Biochemist: The target is ribosomal-protein-serine acetyltransferase, with this sequence: MFPFQVNESIVINLIQPQERDELYTLIDENRMHLREWLLWVDKRQSPEDLDPVIEMWKQNYEDQNGIDAGLWFDGKLVGMIALHYIDWKNKVTSIGYFLAASAEGQGIITKSITRLLDVLFNEMKLNRVIIQCAETNLKSRSIPERVGFINEGISREAQWLHDHYENIVTYSMLSSDWNR

The starting minibinder is: DDDDAEVERWLRRYARALLDLLEDNDFGRRPEHNIRAFFSFLGYFQRKYGERRYRRLLRLIREQ

Predicted complex (target, then binder):
Amino acid sequence: MFPFQVNESIVINLIQPQERDELYTLIDENRMHLREWLLWVDKRQSPEDLDPVIEMWKQNYEDQNGIDAGLWFDGKLVGMIALHYIDWKNKVTSIGYFLAASAEGQGIITKSITRLLDVLFNEMKLNRVIIQCAETNLKSRSIPERVGFINEGISREAQWLHDHYENIVTYSMLSSDWNR
Amino acid sequence: DDDDAEVERWLRRYARALLDLLEDNDFGRRPEHNIRAFFSFLGYFQRKYGERRYRRLLRLIREQ
């Protein structure tokens, strides 16, 4: 599966130990932007904090329990896209993503998800793909909406985010929706 | 005999990562998936780094 060529500019690939420093730099340079919505960002305060995380990502991938991949645009690491878990019994996964501020506005996440859905539904034979977003995170929400995910509703005050509760919107795509 | 302070810092990074995995209540996660990943990684850690470091890791996790 990996490296996965989305198009001539965008590649999805697993993060290897030799990419640790580049990944840390990406996180650190975008920390204020990312921490607004992603609580884990503050838990990455040095490159060494990523060592056990990268090992865990490799074990999860080998166990078919999840995928944690980098997004390269024109050869530069600009973000990540992940399957948070793979429920093989119910054929369900959940997609998460983040992107450097400098890489926004180029459709990178939308194009990546569109290509990934073909693999998830038709090669991995999953049935249901979920994206969850903070209600007020309009940029994140625009992605499942643009791809054509169905809004399944809002979980009230489901996440404590720094100093307030956020409502969480759940979006879904079914294999039957995608392969229509 | 490794520098105990350096080994302790190294073990703490692993303990923190494993606890973060279990404590991850963020949307898009599932407790059963996190639990499976936690124990799978503990088994991997024990095999790769040995029984002595594994027992130290477990103590650090318990103390958190």

Where do they meet?

Structural biologist: The binder's two helices lie against a target helix bearing Pro52, Glu55, Met56 and Gln59, while its connecting loop reaches toward target His84, Tyr85 and Gln132. Every structure and binding change here is computed, with no measurement to confirm it. We compare each design with the reference, the best so far.

Biochemist: What impact do p.Ala37Leu and p.Ser40Arg have on binding?

Structural biologist: Predicted binding strength decreases. In the binder's second helix, Ser40 hydrogen-bonds to target Asp63, whereas arginine only grazes it despite the opposite charge. Leu37, like alanine, merely brushes target Asn60. The lost bond may matter, but the mutations aren't separated. The starting design remains the reference.

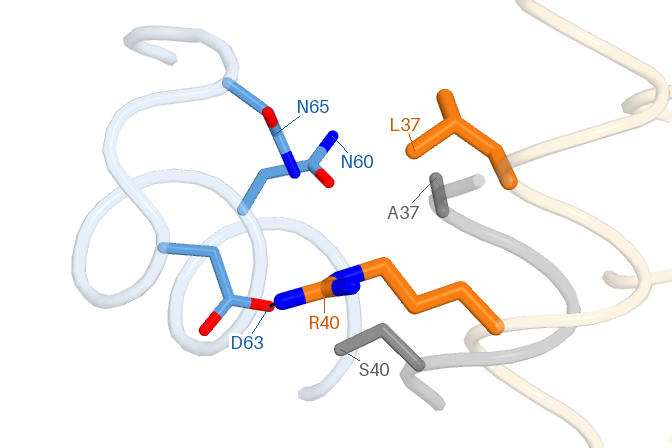
Binder p.Ala37Leu and p.Ser40Arg near target Asn60, Asp63 and Asn65, with old side chains gray, new ones orange and target residues blue. Each close-up shows one of several predicted models, with close polar atoms joined by dashes; some don't hold up in repeat predictions, and the text doesn't count them.

Biochemist: With p.His33Tyr and p.Ala37Gln, would the binder hold on more firmly?

Structural biologist: Yes, more firmly, by prediction. Binder Tyr33 keeps histidine's packing against target Tyr85 and adds a hydrogen bond to Asp87. Binder Gln37 reaches farther than alanine, hydrogen-bonding to target Asn60 and the backbone of Asn65 and His84. An amide plausibly suits this polar patch, though either mutation could be responsible. Both enter the reference.

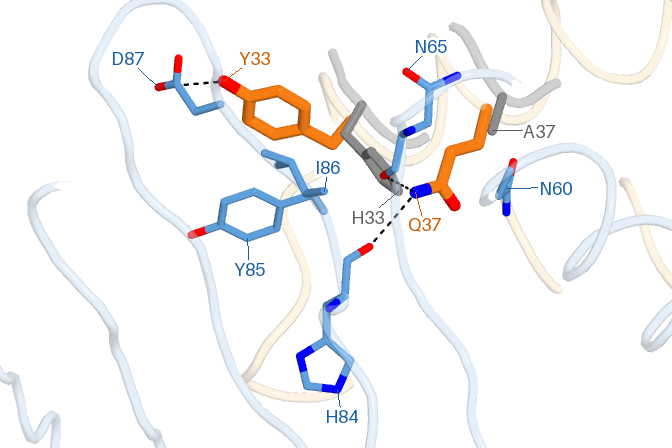
Binder p.His33Tyr and p.Ala37Gln with target Asn60, Asn65, His84, Tyr85 and Asp87.

Biochemist: What is the expected outcome of p.Leu18Phe?

Structural biologist: Probably diminished binding. Leu18, in the binder's first helix, only skims target Met56, while phenylalanine packs against it. Added contact doesn't explain a loss; perhaps the ring fits poorly between the binder's helices. Leucine stays.

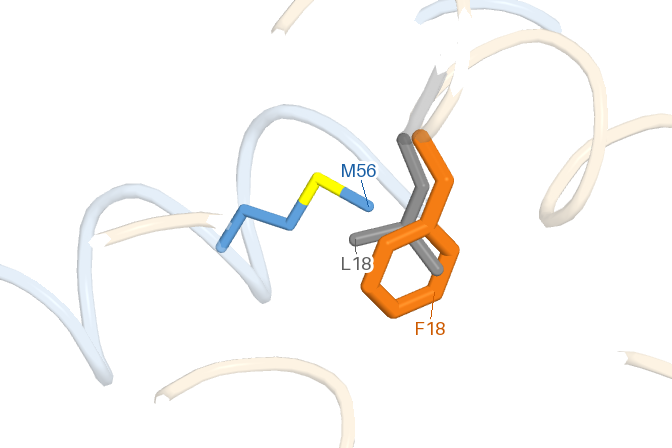
Binder p.Leu18Phe beside target Met56.

Biochemist: Suppose I introduce p.Leu21Ile. What happens?

Structural biologist: Binding decreases in the model. Both side chains rest on target Met56, but binder Gln37 loses its hydrogen bonds to target Asn60 and Asn65. The altered shape may shift the fit, though the contacts don't establish a cause. We keep leucine.

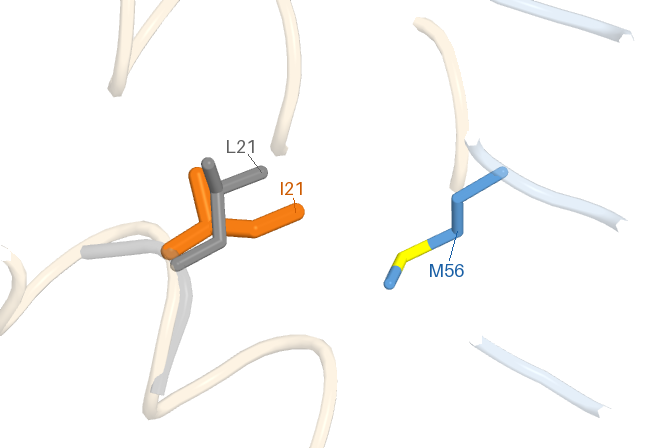
Binder p.Leu21Ile beside target Met56.

Biochemist: Stronger or weaker with p.Arg13Ile, p.Leu21Val, p.Arg29Met and p.Arg47His?

Structural biologist: Neither; predicted binding is about equal. Binder Ile13 adds target Pro52 to arginine's contact with Glu48. Binder Val21 still meets target Met56, binder Met29 still meets target His84, and binder His47 gives up a glancing touch on target Gln59. Binder Gln37 loses its hydrogen bonds without a net penalty, so they are a doubtful explanation for the previous design's decline. The reference stands.

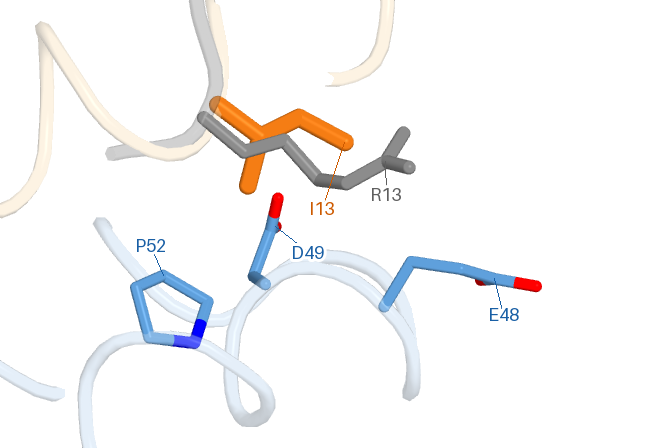
Binder p.Arg13Ile with target Glu48, Asp49 and Pro52.

Biochemist: How do p.Tyr33His, p.Arg36Glu, p.Phe41Tyr and p.Tyr44Phe affect binding?

Structural biologist: Computed binding strength decreases. Binder His33 lacks tyrosine's bond to target Asp87, and binder Glu36 only grazes target Asn65. At target Glu55, the binder gains a hydrogen bond from Tyr41 but loses those from positions 44 and 14. That trade may be unfavorable, but no single mutation can be blamed. None is kept.

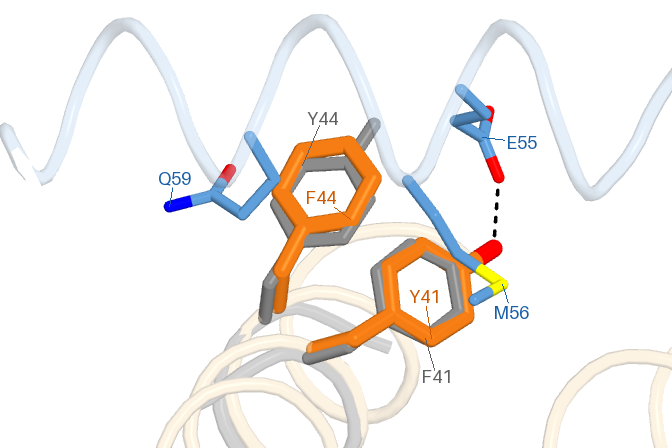
Binder p.Phe41Tyr and p.Tyr44Phe with target Glu55, Met56 and Gln59.

Biochemist: Would p.Phe41His alone give a firmer hold?

Structural biologist: No, the modelled hold is about as firm as before. Binder Phe41 covers target Glu55, Met56 and Gln59. The smaller, polar histidine ring keeps the latter two and hydrogen-bonds to target Asn60, perhaps offsetting the lost packing. Phenylalanine stays.

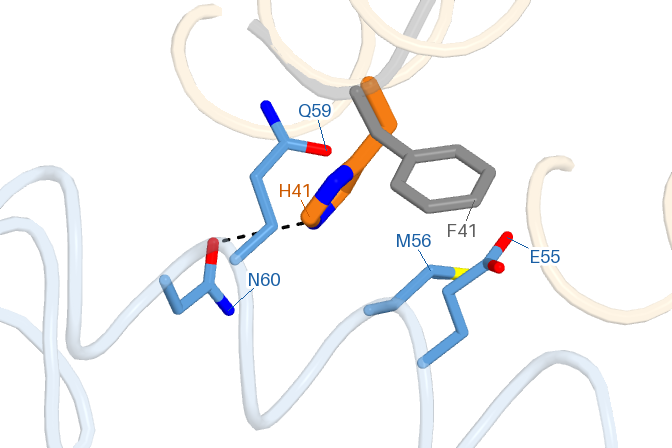
Binder p.Phe41His with target Glu55, Met56, Gln59 and Asn60.

Biochemist: What should I expect from p.Arg13Gln?

Structural biologist: Probably unchanged binding. Arg13, in the binder's first helix, lies against target Glu48, whereas glutamine just brushes Glu48 and Pro52. Although the target is acidic here, the positive charge appears dispensable. The reference is unchanged.

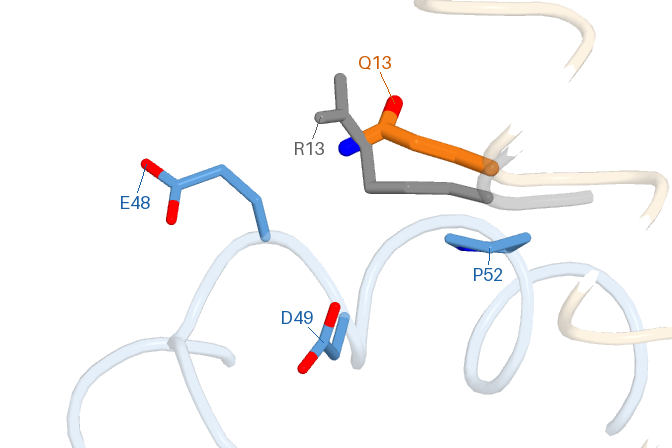
Binder p.Arg13Gln with target Glu48, Asp49 and Pro52.

Biochemist: Say I make p.Asp2Val. What happens to binding?

Structural biologist: Predicted binding increases. Neither residue, at the binder's N-terminus, makes steady contact with the target. Farther off, binder Arg36 settles against target Asn65, and binder residues 33 and 37 exchange hydrogen-bond partners. Removing negative charge might help against an acidic site, but the contacts offer no direct explanation. Val2 joins the reference.

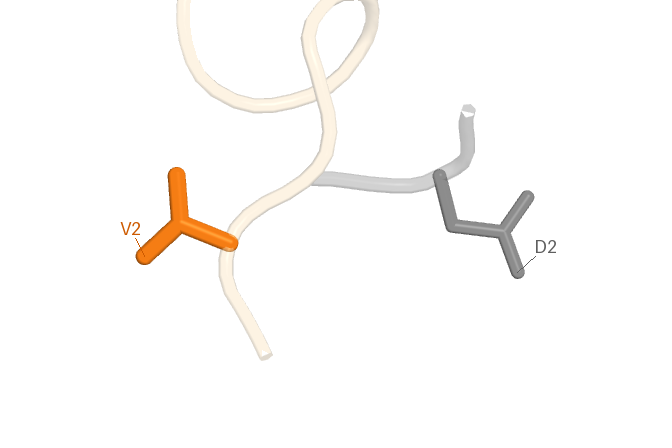
Binder p.Asp2Val, with the old binder laid onto the new pose and no target residue close enough to draw.

Biochemist: Which word fits p.Asp3Asn, p.Ala5Pro, p.Phe27Pro and p.Arg36Gln together: stronger or weaker?

Structural biologist: Stronger, as modelled. Binder positions 3 and 5 remain away from the target. In the binder's loop, Pro27 keeps phenylalanine's contacts with target Gln132 and Ile168 but drops Gln159, and Asn25 gains a hydrogen bond to the backbone of target Trp160. Binder Gln36 touches target Asn65 more lightly than arginine does. Proline may steady the loop, but credit can't be apportioned. All four carry forward.

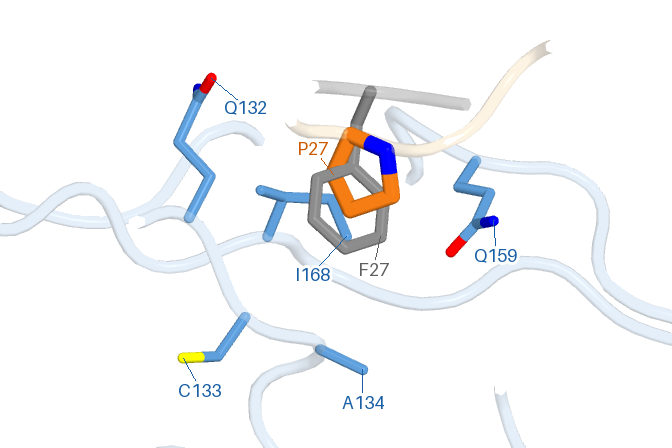
Binder p.Phe27Pro with target Gln132, Gln159 and Ile168.

Biochemist: What is the impact of p.Arg13Tyr, p.Tyr14Lys, p.Pro27Thr and p.Phe41Ile?

Structural biologist: Predicted binding strength falls sharply, and the binder can't be placed reliably enough to read new contacts. In the reference, binder Arg13 and Tyr14 lie on target Pro52, binder Tyr14 and Phe41 on target Glu55, and binder Pro27 on target Ile168. Removing two aromatic rings from the same helical face may be too much, though that is inference. None is kept.

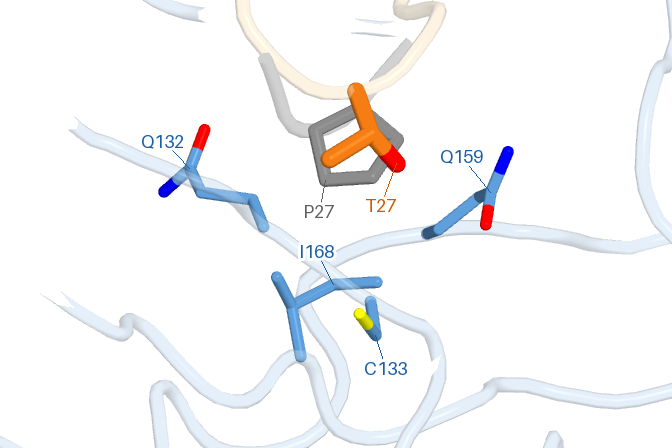
Binder p.Pro27Thr with target Gln132, Gln159 and Ile168.

Biochemist: Would the binder grip more firmly with p.Gly28Tyr?

Structural biologist: No, less firmly, the prediction says. Binder Gly28 makes a backbone hydrogen bond to target Ser94. Tyrosine instead packs against target His84, Gln132, Cys133 and Ile168 and bonds to the Ala134 backbone, while binder Asn25 loses its bond to target Trp160. The loop may need glycine's small size or backbone freedom more than extra contact. Glycine stays.

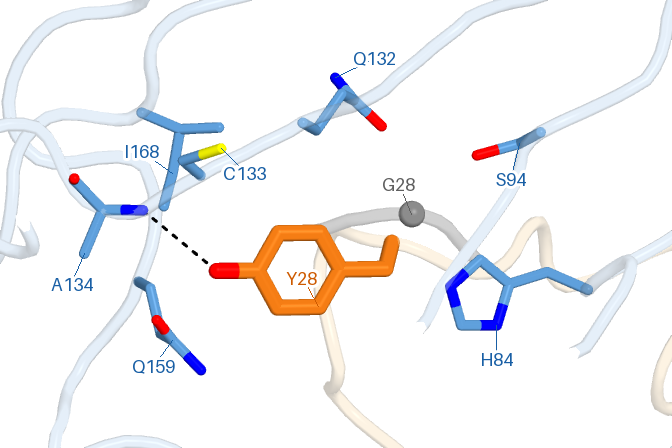
Binder p.Gly28Tyr with target His84, Ser94, Gln132, Cys133, Ala134 and Ile168.

Biochemist: What outcome is expected for p.Tyr33Phe with p.Gln36Ser?

Structural biologist: Probably unchanged binding. Binder Phe33 still packs on target Tyr85 and Asp87 without the hydroxyl's hydrogen bond, and binder Ser36 gives up a faint contact with target Asn65. The ring may matter more than the hydroxyl, although a new salt bridge from binder Arg30 to target Asp87 could compensate. The reference holds.

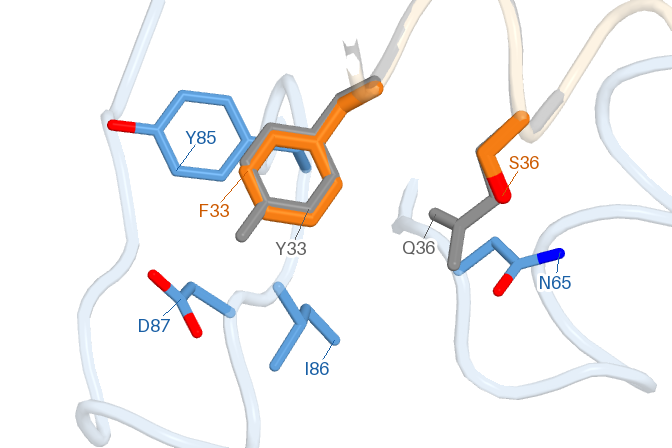
Binder p.Tyr33Phe and p.Gln36Ser with target Asn65, Tyr85 and Asp87.

Biochemist: If I introduce p.Ala17Tyr and p.Arg30Tyr, what happens?

Structural biologist: Computed binding decreases. Binder Ala17 sits against target Pro52, and tyrosine spreads onto Val53 and Met56 too. Binder Tyr30 keeps arginine's packing on target Tyr85 but hydrogen-bonds to Gln132 instead. The binder also loses Asp20's salt bridge to target Arg44 and Gly28's bond to target Ser94. Either ring might displace its neighbors, and neither is kept.

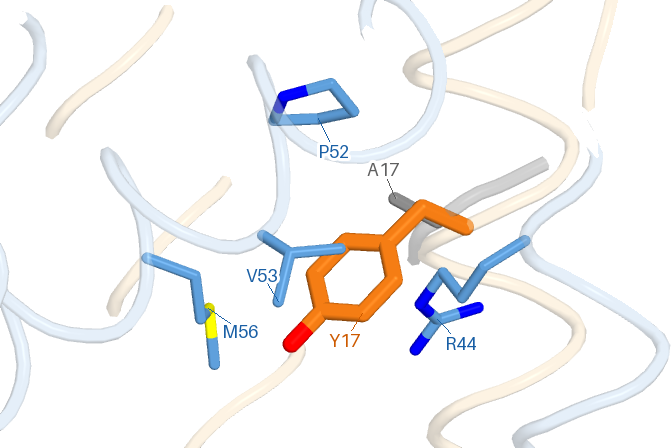
Binder p.Ala17Tyr with target Arg44, Pro52, Val53 and Met56.

Biochemist: Stronger or weaker for p.Pro27Ala?

Structural biologist: Neither; about equal in the model. Alanine keeps proline's contact with target Gln132 but loses Ile168, while binder Asn25 and Asp26 find new partners in target Gln159, Leu38 and Leu39. The loop seems adaptable, which weakens the case that proline's rigidity is important. Pro27 remains.

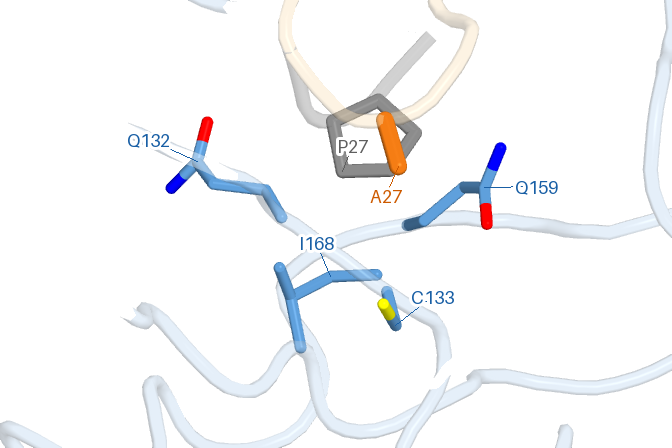
Binder p.Pro27Ala with target Gln132, Gln159 and Ile168.

Biochemist: What does p.Asp20Gln do to binding strength?

Structural biologist: It is predicted to be unaffected. Asp20, in the binder's first helix, forms salt bridges with target Lys43 and Arg44. Glutamine still packs on that lysine and hydrogen-bonds to the arginine, and binder Arg16 moves from beside target Lys43 to pair with target Asp49. A neutral polar group apparently suffices. Aspartate stays.

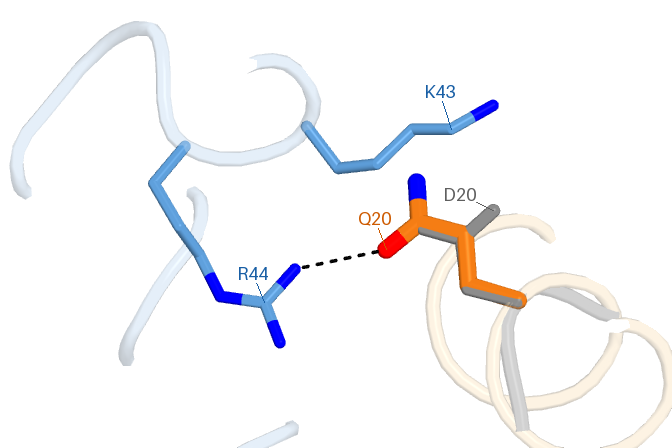
Binder p.Asp20Gln with target Lys43 and Arg44.

Biochemist: Would p.Arg13Glu, p.Pro27Trp, p.Phe41Asn and p.Tyr44Trp tighten the hold?

Structural biologist: No, the predicted hold is far weaker. Binder Glu13 puts negative charge beside target Asp49. Binder Asn41 bonds to target Asn60 but abandons Glu55 and Gln59, and binder Trp44 lacks tyrosine's bond to target Glu55. Binder Trp27 adds contacts with target Gln159 and the His84 backbone. Repulsion and lost packing are plausible causes, though neither is isolated. The reference stands.

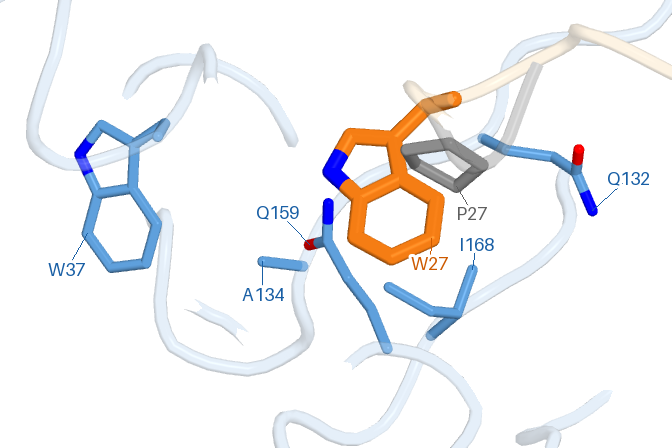
Binder p.Pro27Trp with target Trp37, Gln132, Ala134, Gln159 and Ile168.

Biochemist: What is expected from p.Asp20Glu with p.Phe41Leu?

Structural biologist: Probably unchanged binding. Binder Glu20 keeps the salt bridge to target Arg44 but only packs against Lys43. Binder Leu41 still covers target Met56 and Gln59, trading Glu55 for Asn60, so an aromatic ring seems optional there. Neither is adopted.

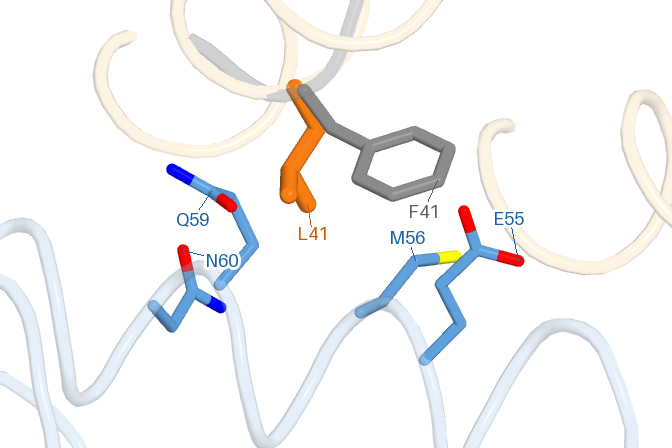
Binder p.Phe41Leu with target Glu55, Met56, Gln59 and Asn60.

Biochemist: Which design is best overall?

Structural biologist: The one carrying p.Asp2Val, p.Asp3Asn, p.Ala5Pro, p.Phe27Pro, p.His33Tyr, p.Arg36Gln and p.Ala37Gln. It is predicted to bind far better than the start, with a confidently modelled interface. Its sequence is: DVNDPEVERWLRRYARALLDLLEDNDPGRRPEYNIQQFFSFLGYFQRKYGERRYRRLLRLIREQ

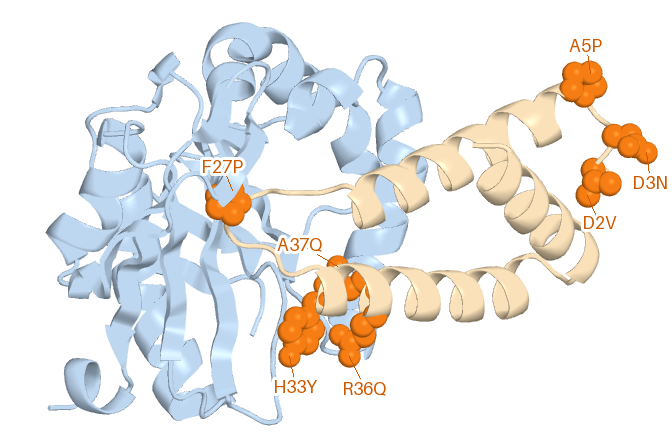
The whole final complex, with the target pale blue, the binder pale orange and side chains that differ from the start as orange spheres.

Biochemist: So what does this target want from a binder?

Structural biologist: The predictions favor close packing along target Pro52, Met56 and Gln59, supplied by binder Tyr14, Ala17, Leu18, Leu21 and Phe41, with histidine or leucine tolerated at 41. Binder Tyr14, Tyr44, Lys48 and Tyr49 surround target Glu55 with hydrogen-bond donors and positive charge. Facing target Asn60, His84 and Tyr85, the favored binder pair is an aromatic ring at 33 and glutamine at 37. Binder position 20 accepts an acid or amide beside target Lys43 and Arg44, and the loop does best with glycine at 28 and well with a compact residue at 27. Less acid at the binder's N-terminus also looks helpful.

The predictions disfavor bulky rings at binder positions 18 and 28, and isoleucine at 21. With less certainty, since these mutations come in groups, they also argue against tyrosine at 17 or 30, an acid at 13, and removing several of the binder's contacts with target Glu55 at once.